# Designing a nanobody against a Parvarchaeum OB-fold protein

The target is a nucleic acid binding OB-fold protein of the tRNA/helicase type from Parvarchaeum.

Target sequence: MENQIIEDTSITEIKEDNSRIRIVGKVISFDDKTGIFELEDGDSRITCMSNLVSLSIKPLDLVLVTGRAISADSAFEIRADSVQSININDYTNYNKYLKIRRELTSNGS

Starting nanobody, numbered sequentially like the target: QVQLVESGGGSAQPGGSLRLSCAVSGSISRIIMLGWFRQAPGKQRELVARIFKAGGYTNYADSVKGRFTISRDNGWNTVYLQSNSLKPEDSAVYYCNVVQRSPSGYTLESYWGQGTQVTVSS

Structure prediction before any mutation:
């Protein structure tokens, strides 16, 4: 499973432990000593763990996070490999993309 | 409130070993991570090693990989740092850290111990 495709997803749609995922959200807290932050997408929240040196984010920043989803008892957490600040247009377009993709995949195969 | 008590610090010769322990007590909720950080005089506090409850994954600073091992008991009440092949540059105050999700689930809480000194003679 070394060459897993990165799945663009949302907090509530994460389904598989150790899957490679990419997600957007708003930072609601950041502990700069540990690199741990909370990400929000609508009414949903997820904990992200970053060991990136010099991560410079703050509450209310919009970010694109790439990493691995790690199963925790009743939820997922993200081990972040990349955290990239984005603007509101990128955030909005990403969410439109996910909505369209949902509609296409909900038609089943 | 969460209390963290470090122990096991002290003096060592180059090439020696120390085993640090951290007892975690109090209002433990949903642990995210247990870790060891260190701070030398005039420097910023830096990650040494940490272990995440989800998946049991570990991170190590490059400077300690292969020499230090983080572990914990089954109950997540104690975290350990086995520090082998010690070097003078490992001299620092070592701090235990826990990050947990608040009981309400809305916030993250980060707690630190008071630290234990490790001194490796030259």
């Amino acid at each position: 499973m070394e060459n897993q495709i990165i799945e663009d997803t949302s907090i509530t749609e994460i389904k598989e432990d150790n899957s490679r995922i990419r997600i957007v959200g708003k930072v609601i807290s950041f502990d700069d000593k540990t690199g741990i932050f909370e990400l929000e997408d609508g009414d949903s929240r997820i904990t992200c763990m970053s060991n990136l040196v010099s991560l410079s984010i703050k509450p209310l920043d919009l970010v694109l996070v790439t990493g691995r989803a790690i199963s925790a008892d009743s939820a997922f957490e993200i081990r972040a490999d990349s955290v990239q600040s984005i603007n509101i247009n990128d955030y909005t377009n990403y969410n439109k993309y996910l909505k369209i993709r949902r509609e296409l995949t909900s038609n089943g195969s | 409130q969460v209390q963290l008590v470090e122990s096991g610090g002290g003096s060592a010769q180059p090439g020696g070993s120390l085993r640090l322990s951290c007892a975690v007590s109090g209002s433990i909720s949903r642990i995210i991570m247990l870790g060891w950080f260190r701070q030398a005089p005039g420097k910023q506090r830096e990650l040494v090693a940490r272990i995440f409850k989800a998946g049991g994954y570990t991170n190590y600073a490059d400077s300690v990989k292969g020499r230090f091992t983080i572990s914990r008991d089954n109950g997540w009440n104690t975290v350990y740092l086995q520090s082998n092949s010690l070097k003078p540059e490992d001299s620092a105050v070592y701090y235990c850290n826990v990050v947990q999700r608040s009981p309400s689930g809305y916030t993250l809480e980060s707690y630190w111990g008071q630290g234990t000194q490790v001194t490796v003679s030259s």

All structures and outcomes here are computed predictions, not experimental measurements.

## CDR1 and CDR2

Variant 1. Binder Arg30 and Lys53 have no lasting contact with the target. Is Arg30→Gly + Lys53→Arg positive, negative or null for affinity?

Result: Most likely null, by prediction. Gly30 makes no contact and Arg53 only grazes target Asp73, so little changes at the interface. The starting design remains the parent, the best design so far.

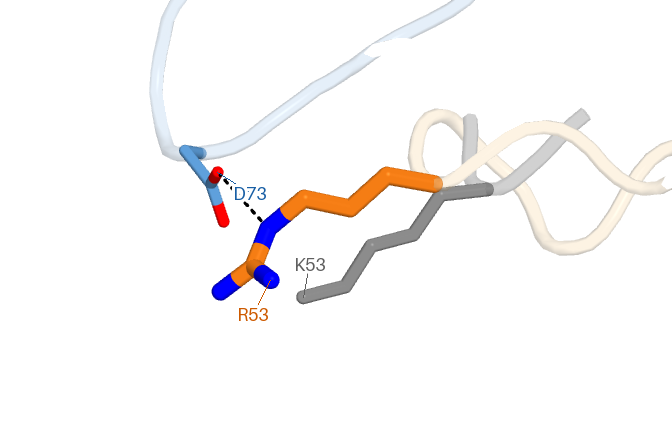
Lys53→Arg near target Asp73, with the old side chain gray, the new one orange and target residues blue. In every panel, a dashed line is a polar contact in that particular model; some don't hold up in repeat predictions, and the text doesn't count them.

Variant 2. Binder Ile32 rests against target Thr47 and Met49. Does Ile32→His improve on the parent's binding?

Result: No, predicted binding declines, and the parent stays. The variant cannot be placed reliably on the target. A polar ring may be a poor replacement for a branched hydrocarbon beside methionine.

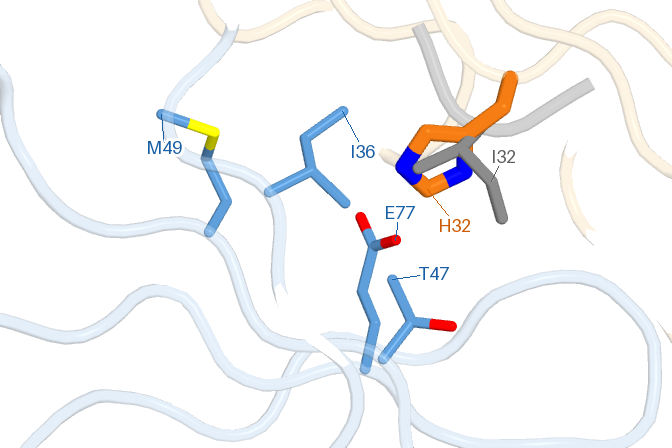
Ile32→His with target Ile36, Thr47, Met49 and Glu77.

Variant 3. Binder Tyr57 lies against target Ile70 and Arg79, while binder Asn59 brushes target Asn51. What does Tyr57→Gly + Asn59→His do to binding?

Result: It enhances predicted binding, and this variant becomes the parent. Gly57 gives up the tyrosine's contacts, but His59 packs against target Asn51 and hydrogen-bonds to it. The backbone of binder Ala54 gains a hydrogen bond to target Arg79, while binder Ile32 loses touch with target Thr47. Removing the bulky ring may let CDR2 settle differently, though neither substitution can be credited alone.

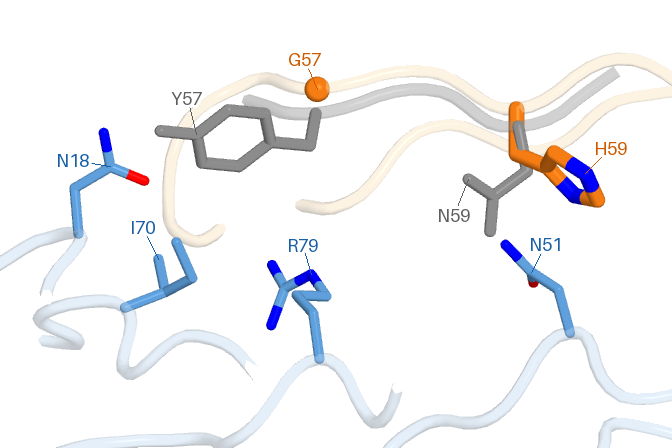
Tyr57→Gly + Asn59→His with target Asn18, Asn51, Ile70 and Arg79.

## CDR2 and CDR3 along the target's strands

Variant 4. Binder Gly55 skims target Ile70 and Ser71, and binder Leu108 leans on target Glu38. Does Gly55→Ser + Leu108→Thr weaken the interaction?

Result: Yes, the predicted interaction is much weaker, and both substitutions are dropped. No dependable binding pose emerges. Serine may disturb a turn that needs glycine's flexibility, or threonine may be too polar for its site; the pair cannot be separated.

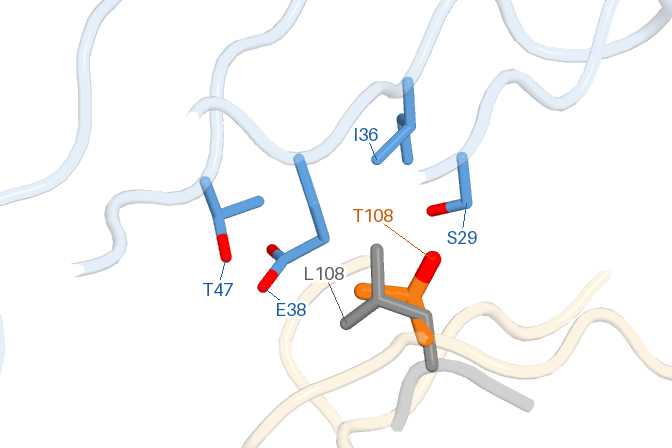
Leu108→Thr, overlaid on the parent's pose, with target Ser29, Ile36, Glu38 and Thr47.

Variant 5. Binder Phe52 packs against target Met49 and Arg79. Binder Arg101 forms a salt bridge with target Glu38 and a hydrogen bond to target Thr47. Does Phe52→His + Arg101→Phe help, hurt or make no difference?

Result: It hurts predicted binding badly, so the parent is kept. The model finds no convincing arrangement for the complex. Phenylalanine cannot make arginine's polar bonds, and histidine offers less nonpolar surface at 52, so either could contribute.

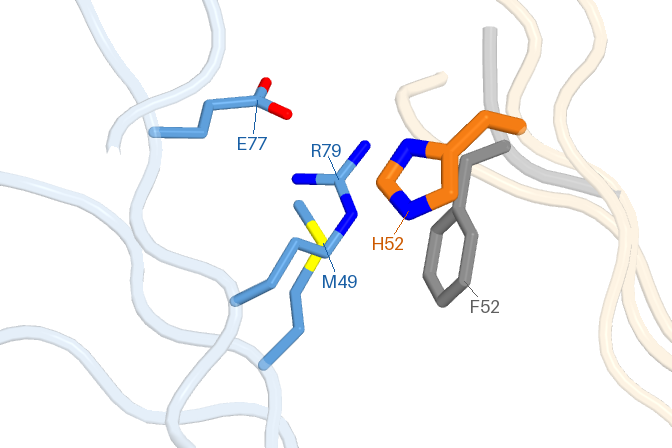
Phe52→His, overlaid on the parent's pose, with target Met49, Glu77 and Arg79.

Variant 6. Binder Leu108 touches target Glu38. Does Leu108→Pro gain or lose affinity relative to the parent?

Result: It gains predicted affinity and is carried forward. Pro108 keeps the contact with target Glu38 and also reaches target Ile36. Its compact, nonpolar ring probably fits this strand surface well and may stiffen CDR3.

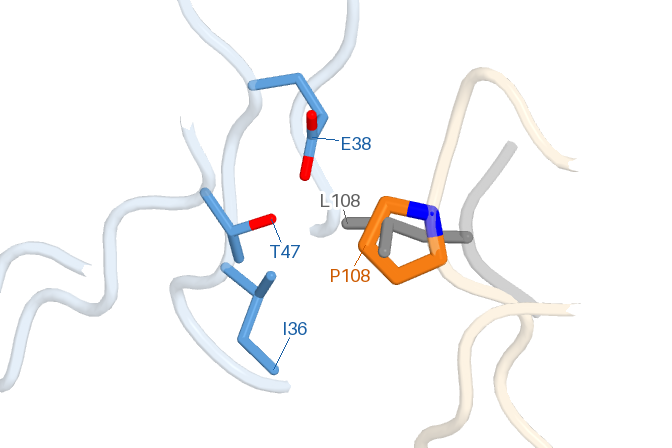
Leu108→Pro with target Ile36, Glu38 and Thr47.

## Polar contacts across the interface

Variant 7. In the present parent, binder Arg30 forms a salt bridge with target Asp73. Binder Arg50 hydrogen-bonds to target Asn51 and to the backbone of target Thr34 and Ser50. Is Arg30→Trp + Arg50→Val positive, negative or null?

Result: Strongly negative in the prediction, and the parent stands. Trp30 lies against target Ala72 and Asp73 and hydrogen-bonds to target Glu77, but Val50 merely grazes target Leu52. Binder His59 shifts from target Asn51 to Leu52, and binder Arg101 loses its salt bridge. Losing Arg50's hydrogen bonds is a plausible cause, although Trp30 may share responsibility.

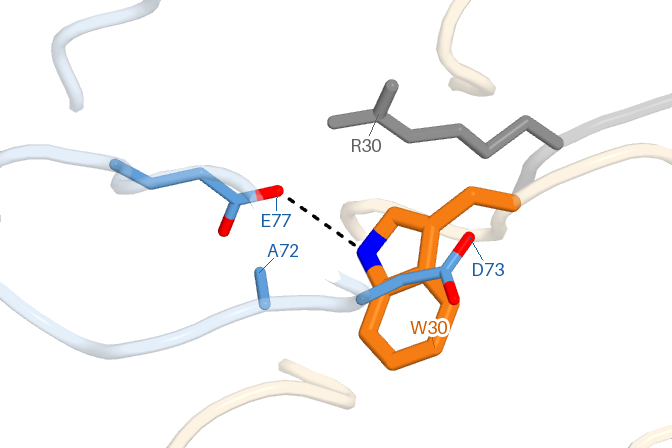
Arg30→Trp with target Ala72, Asp73 and Glu77.

Variant 8. Binder Arg101 pairs with target Glu38 and hydrogen-bonds to target Thr47. Does Arg101→Tyr bind better than the parent?

Result: Yes, predicted binding improves, making this the new parent. Tyr101 packs against target Thr47 and hydrogen-bonds to both it and target Glu77. Binder Pro108 now reaches that threonine too. A ring with a hydroxyl seems to offer a mix of packing and polar bonding worth more here than the salt bridge.

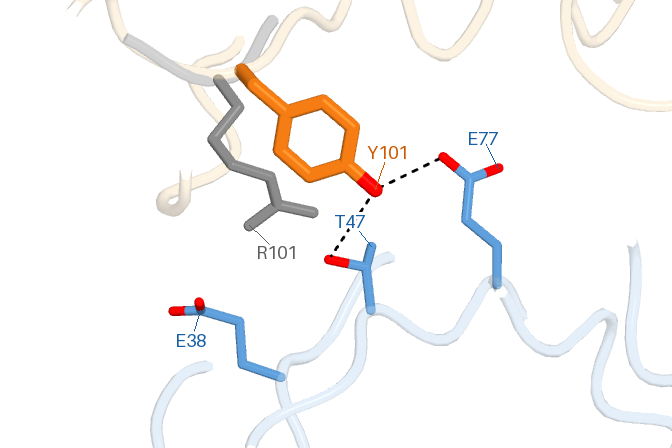
Arg101→Tyr with target Glu38, Thr47 and Glu77.

## CDR3 and its neighbors

Variant 9. Binder Asn97 only just reaches target Thr34. What does Asn97→Tyr do to binding?

Result: It impairs predicted binding and is set aside. Tyr97 and binder Met33 both pack against target Thr34, and binder Ser110 gains a hydrogen bond to target Asp31. However, binder Phe37 loses target Thr34, and binder Pro108 loses target Thr47. The large ring may displace packing that already works.

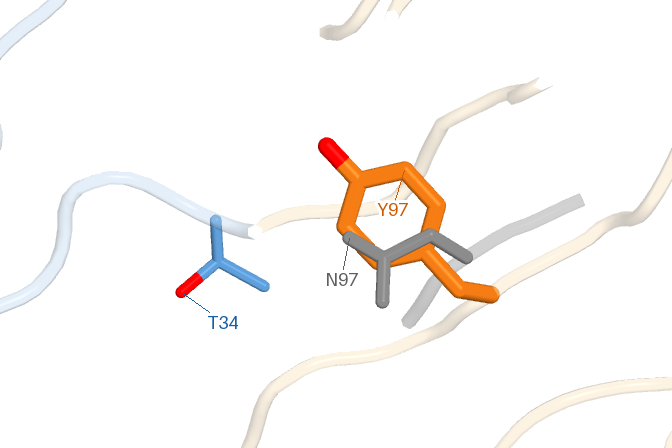
Asn97→Tyr with target Thr34.

Variant 10. Binder Phe52 rests on target Met49 and Arg79, while binder Tyr101 engages target Thr47 and Glu77. Does Phe52→Leu + Tyr101→Arg weaken the interaction?

Result: Yes, greatly, according to the prediction; the parent is unchanged. Leu52 keeps the same partners. Arg101 forms salt bridges with target Asp73 and Glu77, but both it and binder Pro108 lose target Thr47. Given variant 8, giving up tyrosine probably explains part of the decline, and leucine may add to it.

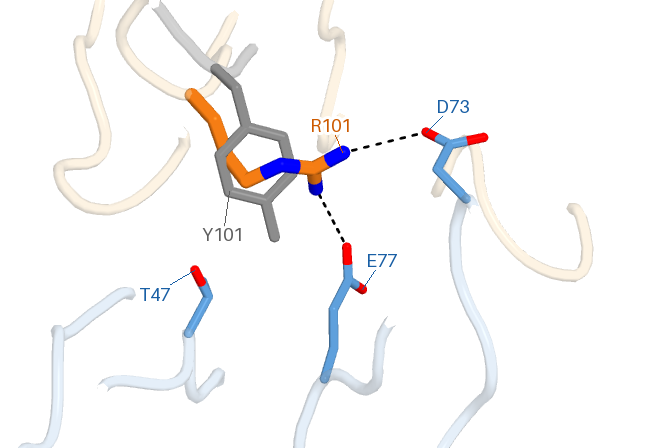
Tyr101→Arg with target Thr47, Asp73 and Glu77.

Variant 11. Binder Pro108 sits against target Ile36, Glu38 and Thr47. Does Pro108→Tyr help, hurt or leave things as they are?

Result: It hurts predicted binding, so proline stays. Tyr108 still contacts target Ile36 and Glu38 and adds a hydrogen bond to that isoleucine's backbone, but it misses target Thr47. Contacts shift elsewhere too, with binder Phe37 leaving target Lys33. The bulkier residue probably changes how the binder sits.

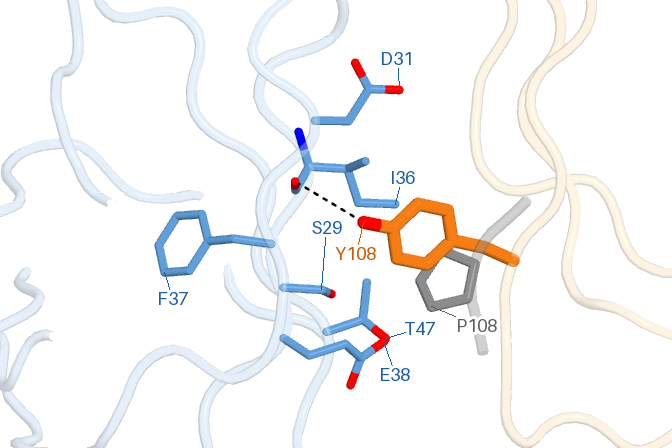
Pro108→Tyr with target Ser29, Asp31, Ile36, Phe37, Glu38 and Thr47.

Variant 12. Binder Phe52 covers target Met49 and Arg79, and binder Pro108 meets target Ile36, Glu38 and Thr47. Does Phe52→Leu + Pro108→Tyr gain or lose affinity?

Result: It loses a great deal of predicted affinity and is discarded. Its position on the target is uncertain. The drop exceeds that for Tyr108 alone, suggesting that leucine at 52 carries its own cost, at least in this combination.

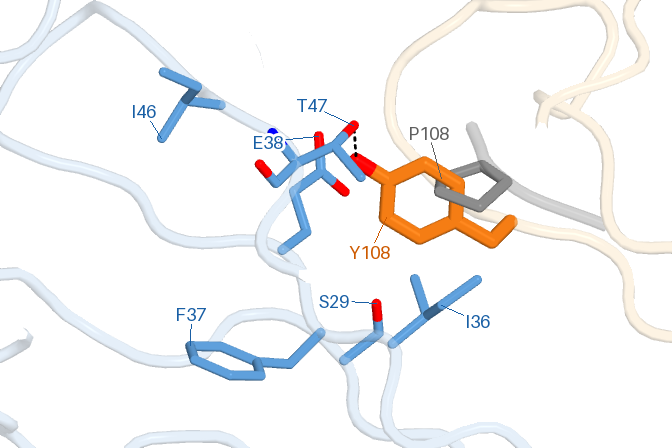
Pro108→Tyr with target Ser29, Ile36, Phe37, Glu38, Ile46 and Thr47.

## Around target Met49, Asn51 and Thr34

Variant 13. Binder Phe52 contacts target Met49 and Arg79. Is Phe52→Glu positive, negative or null for affinity?

Result: Most likely null, as computed, and the parent keeps phenylalanine. Glu52 retains both contacts and adds a salt bridge to target Arg79. Binder Arg50 picks up target Met49 as binder Ile32 loses it, and binder Pro108 slips off target Thr47. Charge pairing may compensate for the missing ring, something leucine cannot offer.

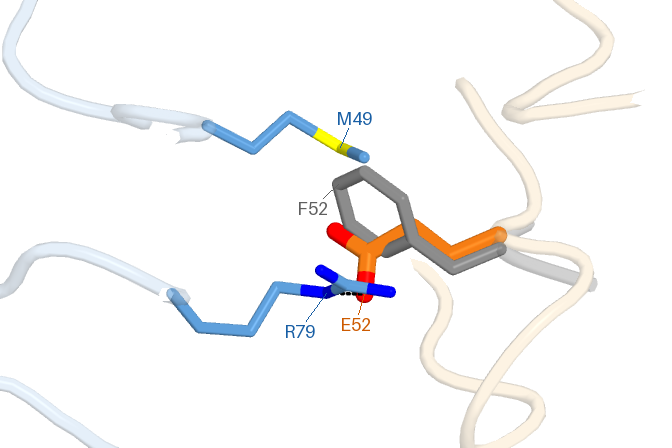
Phe52→Glu with target Met49 and Arg79.

Variant 14. Binder His59 packs against target Asn51 and hydrogen-bonds to it. Does His59→Tyr improve on the parent?

Result: No, predicted binding is on a par, and histidine is retained. Tyr59 keeps the packing without the hydrogen bond, while binder Pro108 loses target Thr47. That hydrogen bond appears dispensable when another ring takes the position.

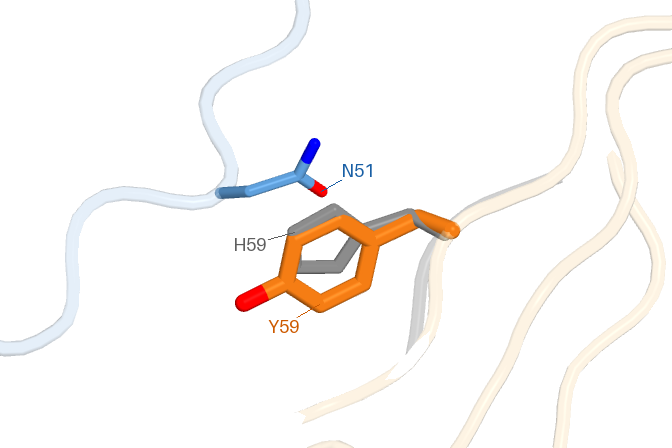
His59→Tyr with target Asn51.

Variant 15. Binder Val99 nestles against target Ile36. What does Val99→Tyr do to binding?

Result: It severely impairs predicted binding, so valine stays. Tyr99 spreads over target Asp31, Thr34 and Ile36, but binder Pro108 loses target Ile36 and Thr47. The ring probably crowds a patch that smaller side chains share comfortably.

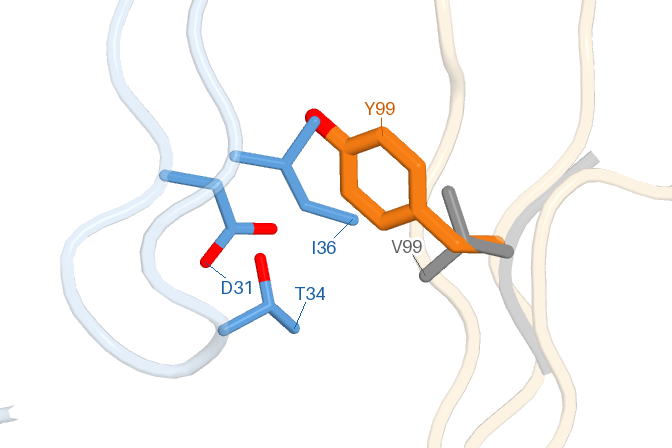
Val99→Tyr with target Asp31, Thr34 and Ile36.

Variant 16. Binder His59 both packs against and hydrogen-bonds to target Asn51, and binder Tyr106 lightly touches target Glu38. Does His59→Ile + Tyr106→Leu weaken the interaction?

Result: Yes, the predicted interaction weakens, and neither substitution is kept. Ile59 retains only the packing, and Leu106 still grazes target Glu38. Binder Arg50 loses its hydrogen bond to the backbone of target Ser50. That may matter more than the bond lost at 59, which variant 14 did without, but neither substitution can be singled out.

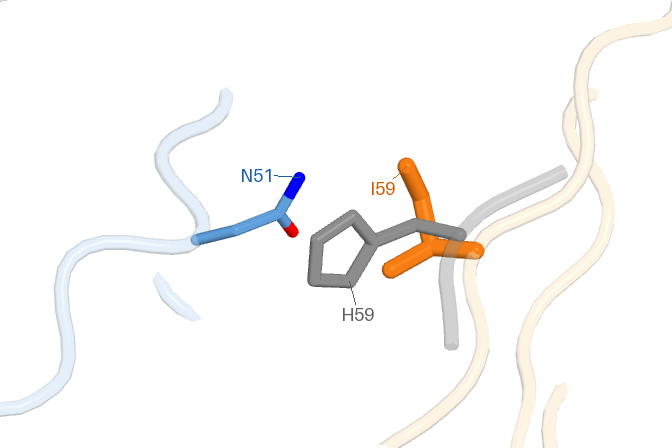
His59→Ile with target Asn51.

Variant 17. Binder Arg50 hydrogen-bonds to target Asn51 and the backbone of target Thr34 and Ser50. Does Arg50→Leu help, hurt or make no difference?

Result: It hurts predicted binding greatly, and the parent is retained. Leu50 has no persistent target contact, and new packing between binder Met33 and target Thr34 does not compensate. Arginine's reach and hydrogen-bond donors probably anchor this region, which also fits the outcome with valine in variant 7.

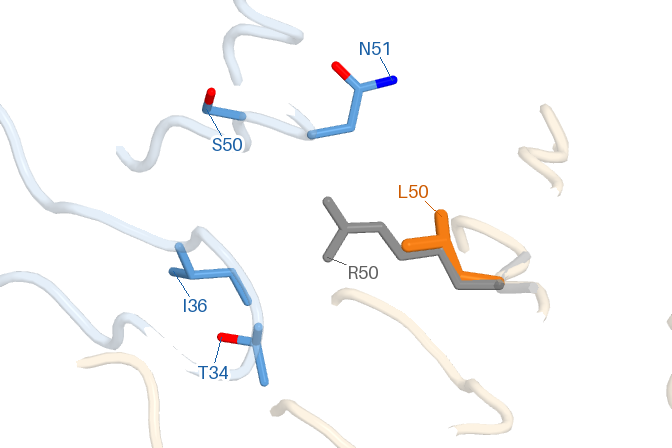
Arg50→Leu with target Thr34, Ile36, Ser50 and Asn51.

## What this target wants from a binder

The best design is variant 8, carrying Tyr57→Gly + Asn59→His + Arg101→Tyr + Leu108→Pro. It is predicted to bind far better than the starting nanobody, with a confidently modelled interface.

Final sequence: QVQLVESGGGSAQPGGSLRLSCAVSGSISRIIMLGWFRQAPGKQRELVARIFKAGGGTHYADSVKGRFTISRDNGWNTVYLQSNSLKPEDSAVYYCNVVQYSPSGYTPESYWGQGTQVTVSS

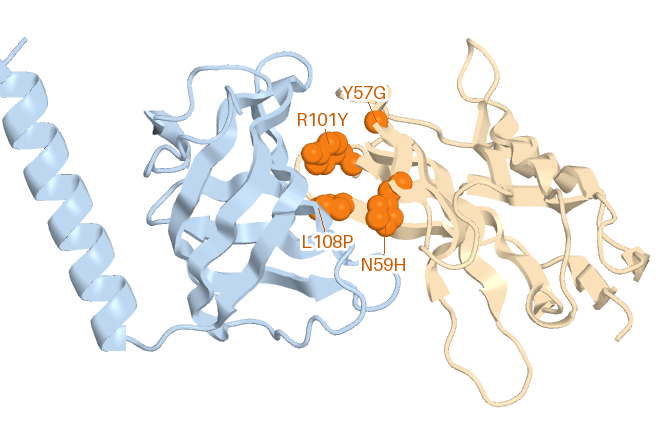
The final complex, with the target pale blue, the binder pale orange and side chains that differ from the start as orange spheres.

The predictions favor arginine at binder position 50, hydrogen-bonding to the target's backbone and Asn51, and tyrosine at 101, combining packing and hydrogen bonding at target Thr47 with a bond to Glu77. Around target Ile36 they favor compact, nonpolar side chains: valine at binder 99 and proline at 108. Beside target Met49, isoleucine at binder 32 is preferred to histidine.

There is more latitude in CDR2. Binder position 52 accepts phenylalanine or glutamate against target Met49 and Arg79, and 59 accepts histidine or tyrosine against target Asn51. Glycine at binder 57 is supported only as part of its pairing with His59.

The predictions argue against aliphatic replacements for binder Arg50, against tyrosine at 97, 99 or 108, and, less certainly, against leucine at 52. A new salt bridge or broader contact is no guarantee of better predicted binding, especially when it disturbs the packing next to it.